Engineer: The target is an Asn/Gln amidotransferase domain-containing protein from Bacteroidota, possibly just one domain. Its largely helical site mixes greasy side chains with acids and arginines. How does a nanobody cover the first while satisfying the second?

The target sequence: MRIEDSIDVEFLDTIVKEVVKEFPLKVEQYQNGRTGIVNMLMGEIKSRAKDKFEPRIANELLMQKLPEVVSR

The starting nanobody: QVQLVESGGGSAQPGGSLRLSCAVSGSISDNYDLGWFRQAPGKQRELVARIFRFLNRRNYADSVKGRFTISRDNGWNTVYLQSNSLKPEDSAVYYCNVFGILALSESEWDYWGQGTQVTVSS

Predicted structure:
């Protein structure tokens, strides 16, 4: 089974969308250069995903949804 | 710990093509994006293309969609930017970039190469 085709990817994607939506001030801090705040967001994703957490996929899903960091 | 070396830049005529390469070396985590950025004189550095390693997805700036293709070899030792249908406005220094956050180690990765010049005659 390809990772991108598994039901776990869709489940993780839903969680990542929820976390990004629920923490708009943290997302703003990330965009403004406080990129280490992503660790708090990943911790929340891990907590919600439990045994379905996969750190590489979750990280990529999160990076796809976060805005670009200013002044990169 | 991570080193990025761009190559393949040079001069091209309008409508021509260049293939840029980025040699990636060092011991790196799985939690990162690989991408190409460019900066023209007097302008801000801008994203050109990005590739996600595990989702195998690619994003492009609108200005290059349909003309540029990001790709990589099987071992992720080299990332490429195939730049077709080149225009004078594509002239810039092109940079390879690794960006990622290691969630469990609290480390942040933001590595850049030295850049490779692309010049498209007007």
């Amino acid at each position: 089974m390809r990772i991108e085709d598994s039901i776990d990817v869709e489940f993780l994607d839903t969680i990542v969308k929820e976390v990004v939506k629920e923490f708009p001030l943290k997302v703003e801090q990330y965009q403004n250069g406080r990129t280490g705040i992503v660790n708090m967001l990943m911790g929340e994703i891990k907590s919600r995903a439990k045994d379905k957490f996969e750190p590489r996929i979750a990280n990529e899903l999160l990076m796809q949804k976060l805005p670009e960091v200013v002044s990169r | 710990q991570v080193q990025l070396v761009e190559s393949g830049g040079g001069s091209a005529q309008p409508g021509g093509s260049l293939r840029l390469s980025c040699a990636v070396s060092g011991s790196i985590s799985d939690n990162y994006d690989l991408g190409w950025f460019r900066q023209a004189p007097g302008k801000q550095r801008e994203l050109v293309a990005r590739i996600f390693r595990f989702l195998n997805r690619r994003n492009y700036a609108d200005s290059v969609k349909g003309r540029f293709t990001i790709s990589r070899d099987n071992g992720w030792n080299t990332v490429y930017l195939q730049s077709n249908s080149l225009k004078p406005e594509d002239s810039a220094v092109y940079y390879c970039n690794v960006f990622g956050i290691l969630a469990l180690s609290e480390s942040e990765w933001d590595y850049w190469g030295q850049g490779t010049q692309v010049t498209v005659s007007s």

Analyst: Every structure and binding outcome here is a computer prediction, not a measurement. Numbering runs sequentially along each chain, without an antibody scheme.

Engineer: Mutations are always in the binder, and the parent sequence means the best design so far. D33 in CDR1 only grazes target M63. If we make D33→I, do we lose predicted affinity?

Analyst: No, we gain a great deal, and this becomes the parent sequence. I33 packs against M63, and a hydrocarbon probably suits that methionine better than a carboxylate, which is costly to bury.

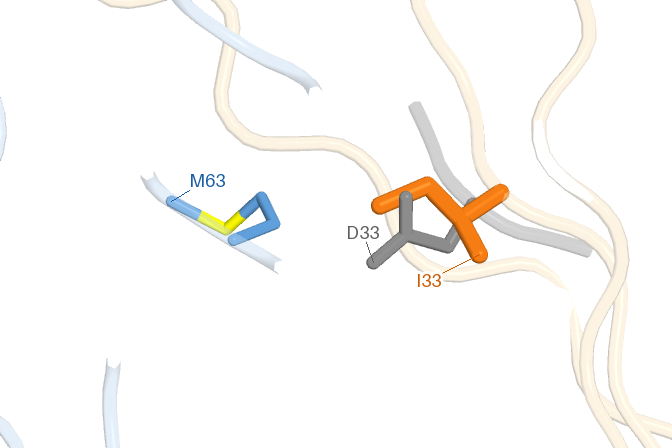
D33→I beside target M63, with the old side chain gray, the new one orange and the target blue. In every panel, a dashed line is a polar contact in that particular model; a bond that most other predictions lack is treated as absent in the text.

Engineer: F54 in CDR2 lies against target R56 and E60, and F99 in CDR3 against target R72. How would you describe the impact of F54→G/F99→I on binding?

Analyst: Strongly negative, most likely. No reliable pose emerges. Losing both aromatic rings plausibly removes too much packing, though I cannot apportion the damage.

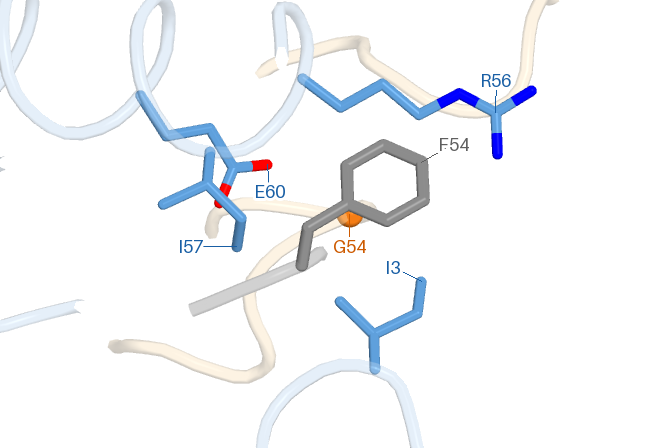
F54→G overlaid on the parent pose, near target R56, I57 and E60.

Engineer: F54→K/D110→E changes that same CDR2 residue and lengthens the CDR3 acid paired with target R72. Would it be expected to raise or lower binding?

Analyst: Lower it sharply, with no dependable pose. Lysine might pair with target E60, but it also brings positive charge toward target R56. Either mutation could be responsible.

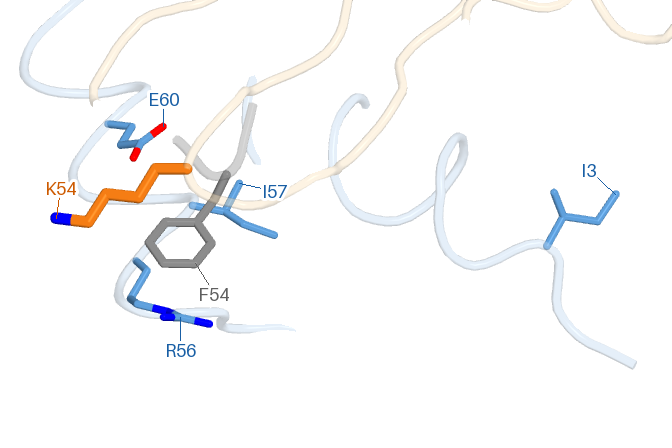
F54→K near target R56, I57 and E60.

Engineer: S107 in CDR3 has no lasting target contact. Which direction does predicted binding move with S107→P?

Analyst: Nowhere; it stays about flat, so the parent sequence stands. Proline makes no steady contact either. Binder F52 picks up target M63 and binder I101 a backbone hydrogen bond to target N59, without evident benefit.

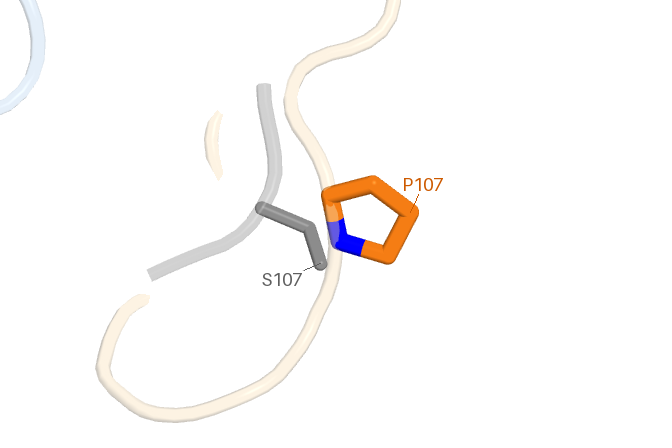
S107→P, with no target residue near enough to draw.

Engineer: F54→W/L102→K enlarges the ring against target R56 and E60 and charges a CDR3 position with no steady partner. Do we lose predicted affinity?

Analyst: Yes, it falls steeply, and the model cannot place the binder with confidence. Tryptophan may be too bulky, but the lysine clouds that reading.

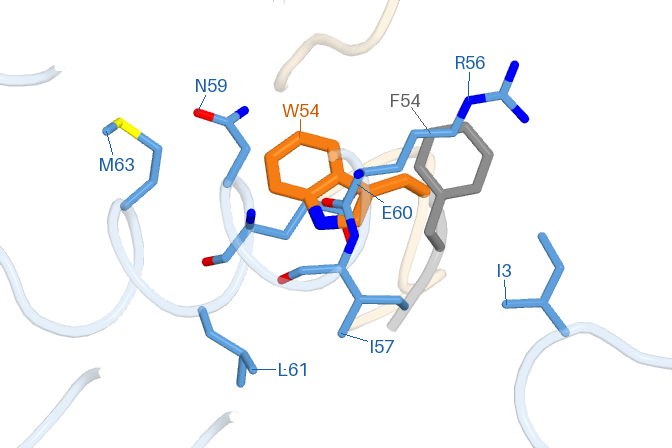
F54→W overlaid on the parent pose, near target R56, I57, E60 and L61.

Engineer: R53 in CDR2 hydrogen-bonds through its backbone to target E60, while D110 forms the salt bridge to target R72. What impact does R53→N/D110→H have on binding?

Analyst: Very negative, most likely. N53 keeps the backbone bond, but H110 loses its partner, and binder R45, N97 and W112 all let go of R72. That suggests the acid organizes this cluster, though it is not changed alone.

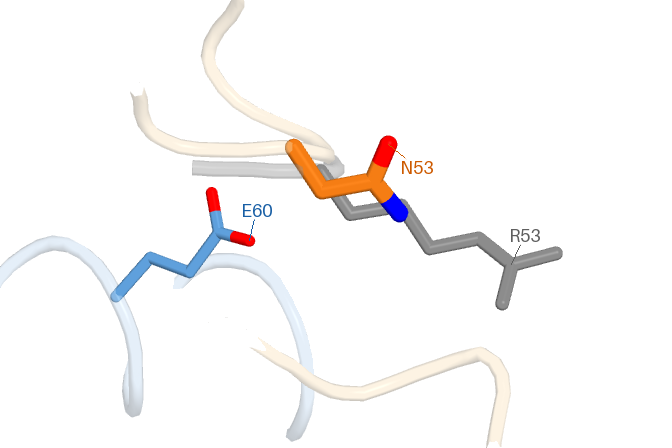
R53→N beside target E60.

Engineer: The binder's R57, in CDR2, hydrogen-bonds to target Q64. Would R57→H be expected to raise or lower binding?

Analyst: Lower it, most likely. Histidine keeps that bond, and binder I101 gains a backbone bond to target N59, so the contacts do not explain the decline.

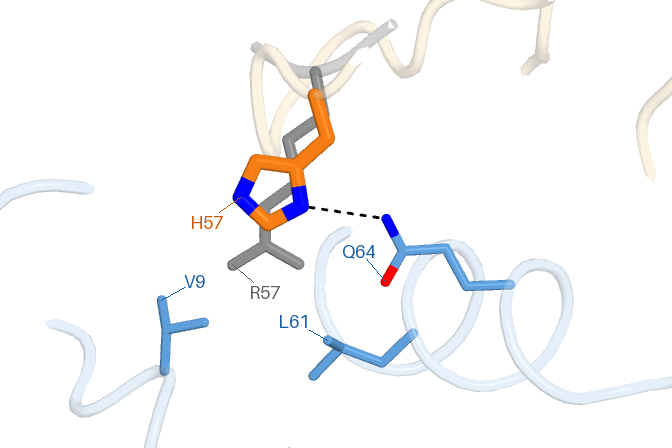
R57→H near target V9, L61 and Q64.

Engineer: Take F54→K alone, replacing the ring that rests on target R56 and E60. Which way does predicted binding move?

Analyst: Far downward, without a credible pose. This mutation is enough to account for the earlier loss with D110→E, leaving that glutamate unjudged. The position probably needs nonpolar packing against the stems of those charged side chains.

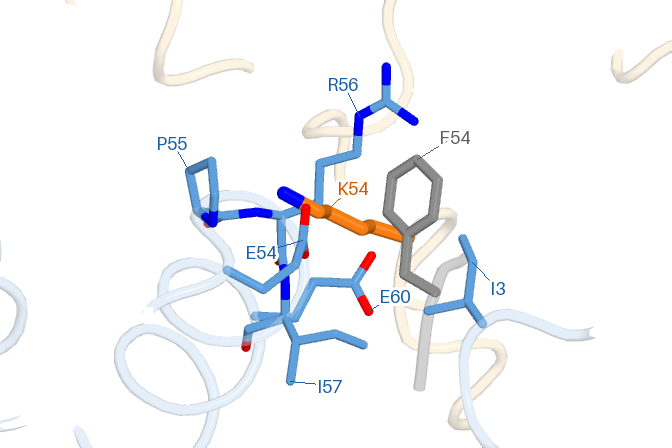
F54→K overlaid on the parent pose, near target R56, I57 and E60.

Engineer: F54→I/S105→D puts a branched side chain at that spot and an acid at a CDR3 position with no stable contact. Do we lose predicted affinity?

Analyst: No, we gain it, and both mutations enter the parent sequence. I54 keeps the packing and the backbone bond to target E60, while D105 finds no steady partner. Binder N31 now bonds to the target's R56 backbone, and binder F52 and L55 reach target M63 and V9, respectively. A compact hydrophobe may seat the loop better, but neither mutation can claim the credit alone.

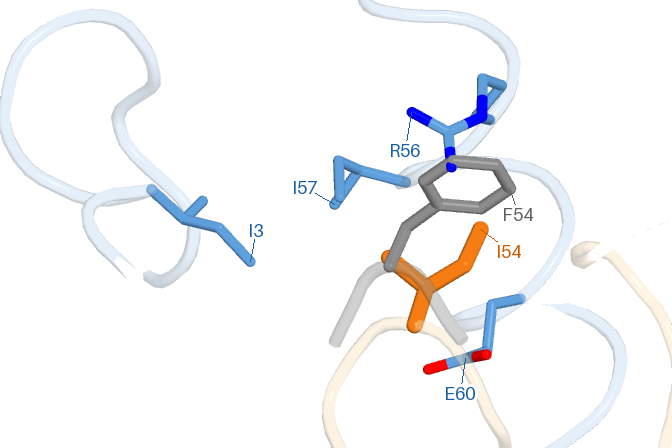
F54→I near target R56, I57 and E60.

Engineer: In CDR3, F99 now touches target M63 and R72. A103 sits against target V38, N39 and M42, its backbone bonded to target N59. How would you describe the impact of F99→L/A103→F on binding?

Analyst: Heavily negative, most likely. L99 holds M63 but loses R72. F103 reaches target F53 and P55 and bonds to N39, yet gives up V38 and N59. Binder N31 and R50 also lose hydrogen bonds, so the added bulk may push the binder out of register.

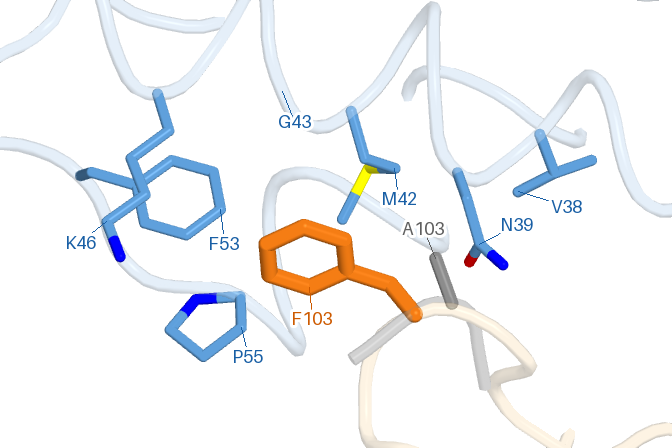
A103→F among target V38, N39, M42, F53 and P55.

Engineer: I54 rests on target R56 and E60, and the binder's L55 on target V9, I57, E60 and L61. Should I54→Y/L55→K raise or lower predicted binding?

Analyst: Lower it greatly; no trustworthy pose remains. Lysine would put a charge into a mostly greasy patch, and tyrosine adds bulk and a hydroxyl. Either could be the cause.

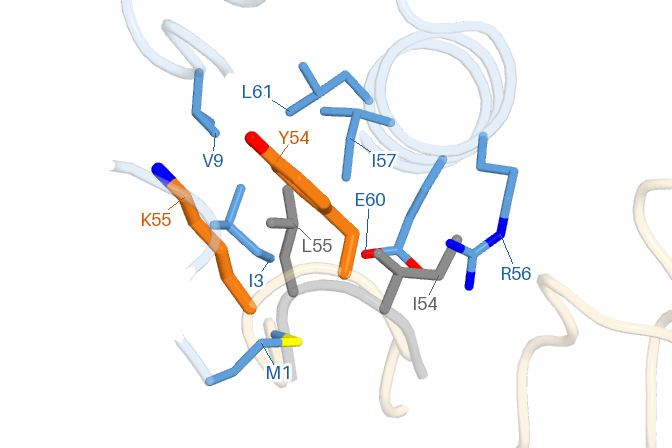
I54→Y/L55→K overlaid on the parent pose, near target V9, R56, I57, E60 and L61.

Engineer: F52 in CDR2 covers target E60, M63 and Q64. Which direction does predicted binding move with F52→R/L55→G, which also removes that leucine side chain?

Analyst: Steeply downward, with the binding mode unresolved. Two hydrophobic supports on the same helix disappear together, which probably unseats CDR2.

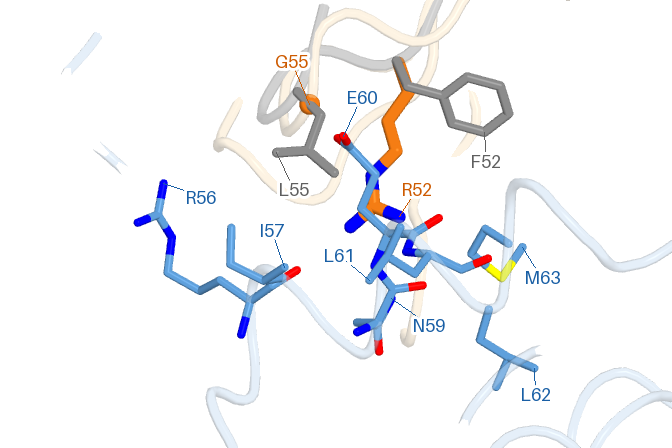
F52→R/L55→G overlaid on the parent pose, near target I57, E60, L61 and M63.

Engineer: E108 in CDR3 touches and hydrogen-bonds to target T35. If we change it along with that same phenylalanine, as F52→R/E108→H, do we lose predicted affinity?

Analyst: Yes, a lot. R52 retains target E60 and Q64 but not M63, and H108 loses T35. Binder R50 drops its bond to the Q64 backbone and sits near the like charge of target R72. A new bond from binder E106 to target N39 apparently cannot compensate.

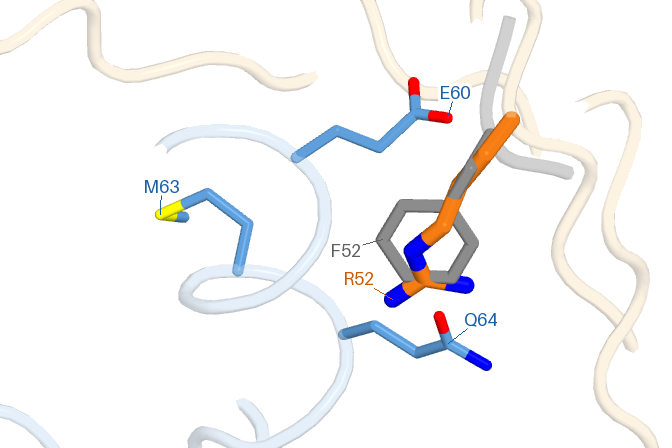
F52→R beside target E60, M63 and Q64.

Engineer: L34 in CDR1 has no steady target contact. Binder R57 packs and hydrogen-bonds with target Q64, close to the positive target K65. What is the impact of L34→Y/R57→T on binding?

Analyst: Positive, most likely, and both are carried forward. T57 keeps the Q64 contacts without the repulsion, Y34 stays off the target, and binder L55 loses target V9. Charge relief cannot be the whole story, since histidine fared worse than arginine. Threonine's small size may help, or tyrosine may act indirectly.

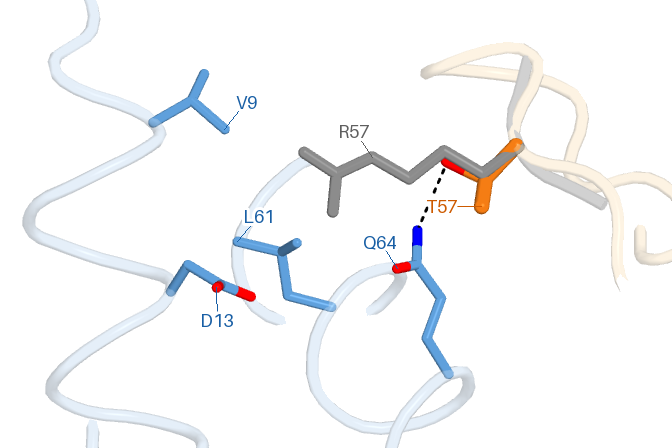
R57→T near target V9, D13, L61 and Q64.

Engineer: Binder L55 still lies against target I57, E60 and L61, while E106 in CDR3 just brushes target N39. Would L55→G/E106→R be expected to raise or lower binding?

Analyst: Lower it drastically, leaving no convincing pose. Every variant replacing L55 behaves this way, which points to its hydrophobic packing, although each carries a second mutation.

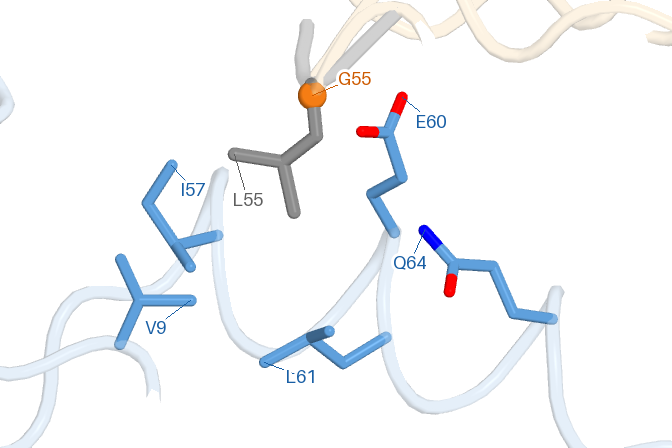
L55→G overlaid on the parent pose, near target V9, I57, E60 and L61.

Engineer: R50 in CDR2 pairs with target E68 and bonds to the target's Q64 backbone. N97 in CDR3 hydrogen-bonds to target R72. Where does predicted binding go with R50→K/N97→A?

Analyst: A long way down. K50 keeps the salt bridge but not the backbone bond, and A97 loses R72, as does binder R45. Arginine's forked tip can serve two partners more readily than lysine's amine, so keeping the charge may not suffice.

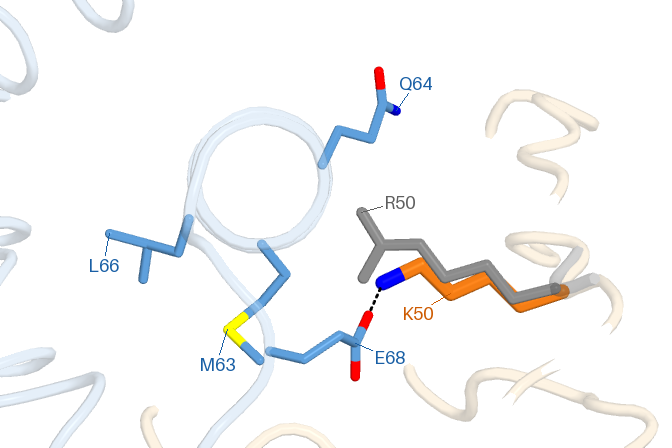
R50→K near target M63, Q64, L66 and E68.

Engineer: N97→G/L102→K removes the same R72 partner and changes a leucine that skims target N59. Do we lose predicted affinity?

Analyst: Yes, it drops markedly. K102 settles against target T35, but G97 makes no steady contact. Binder R45 loses target R72, binder R50 loses target E68, and binder N31 loses target R56. Both variants lacking N97 disturb this polar network, suggesting the asparagine supports it.

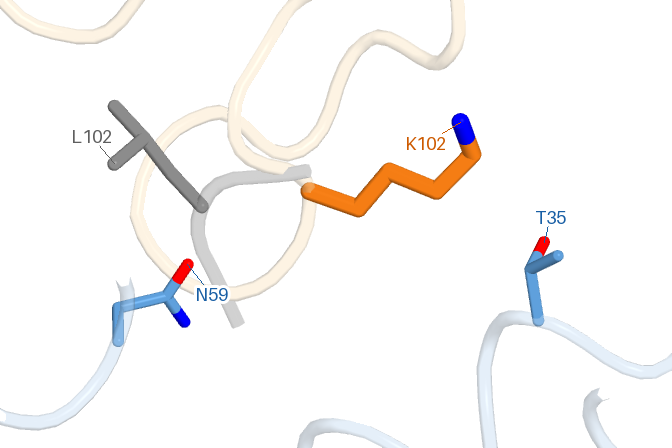
L102→K near target T35 and N59.

Engineer: D30 in CDR1 forms a salt bridge with target R56, and F52 spans target E60, M63 and Q64. How would you describe the impact of D30→E/F52→I on binding?

Analyst: Severely negative, most likely, with no secure pose. Charge and hydrophobicity are conserved, so shape may be the issue: a longer acid, or a branched chain replacing a flat ring.

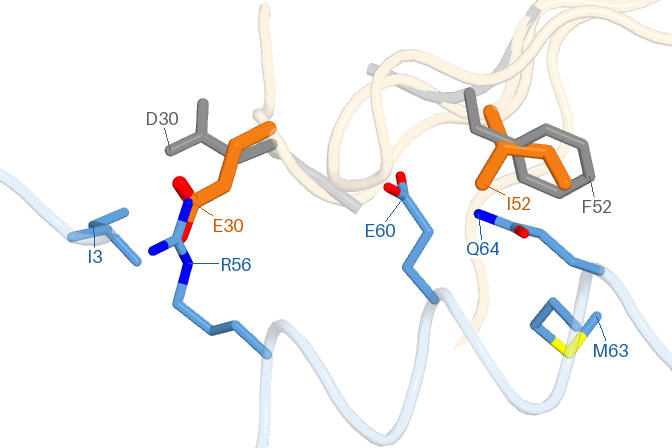
D30→E/F52→I overlaid on the parent pose, near target R56, E60, M63 and Q64.

Engineer: Which design comes out best, and what does this target want?

Analyst: The one carrying D33→I/L34→Y/F54→I/R57→T/S105→D. It has a confidently modelled interface and is predicted to bind far better than the start.

Its sequence: QVQLVESGGGSAQPGGSLRLSCAVSGSISDNYIYGWFRQAPGKQRELVARIFRILNTRNYADSVKGRFTISRDNGWNTVYLQSNSLKPEDSAVYYCNVFGILALDESEWDYWGQGTQVTVSS

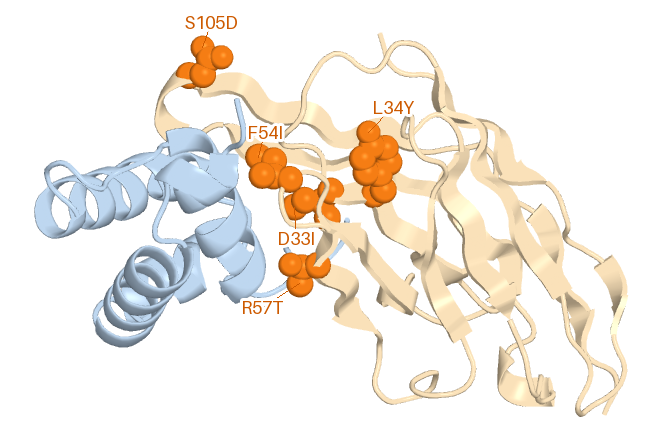
The final complex, with the target pale blue, the binder pale orange and the changed side chains as orange spheres.

Analyst: The predictions favor a hydrophobic center with closely fitted polar edges. Target M63 is covered by binder I33, F52, F99 and I101, and isoleucine at 33 is the one gain traced to a single mutation. Along the target's R56 to L61 stretch, they favor a medium-sized hydrophobe at binder 54 and leucine at 55, with the CDR2 backbone bonded to target E60. Binder 103 seems best kept small against target V38 and M42.

At the edges, they favor binder D30 for target R56, R50 for target E68, T57 for target Q64, and N97 with D110 for target R72. Avoid lysine at binder 54 and histidine at 57. On the weaker evidence of paired mutations, also avoid glycine or larger rings at 54, glycine or charge at 55, replacing the phenylalanines at 52 and 99, and stripping R72 of its partners.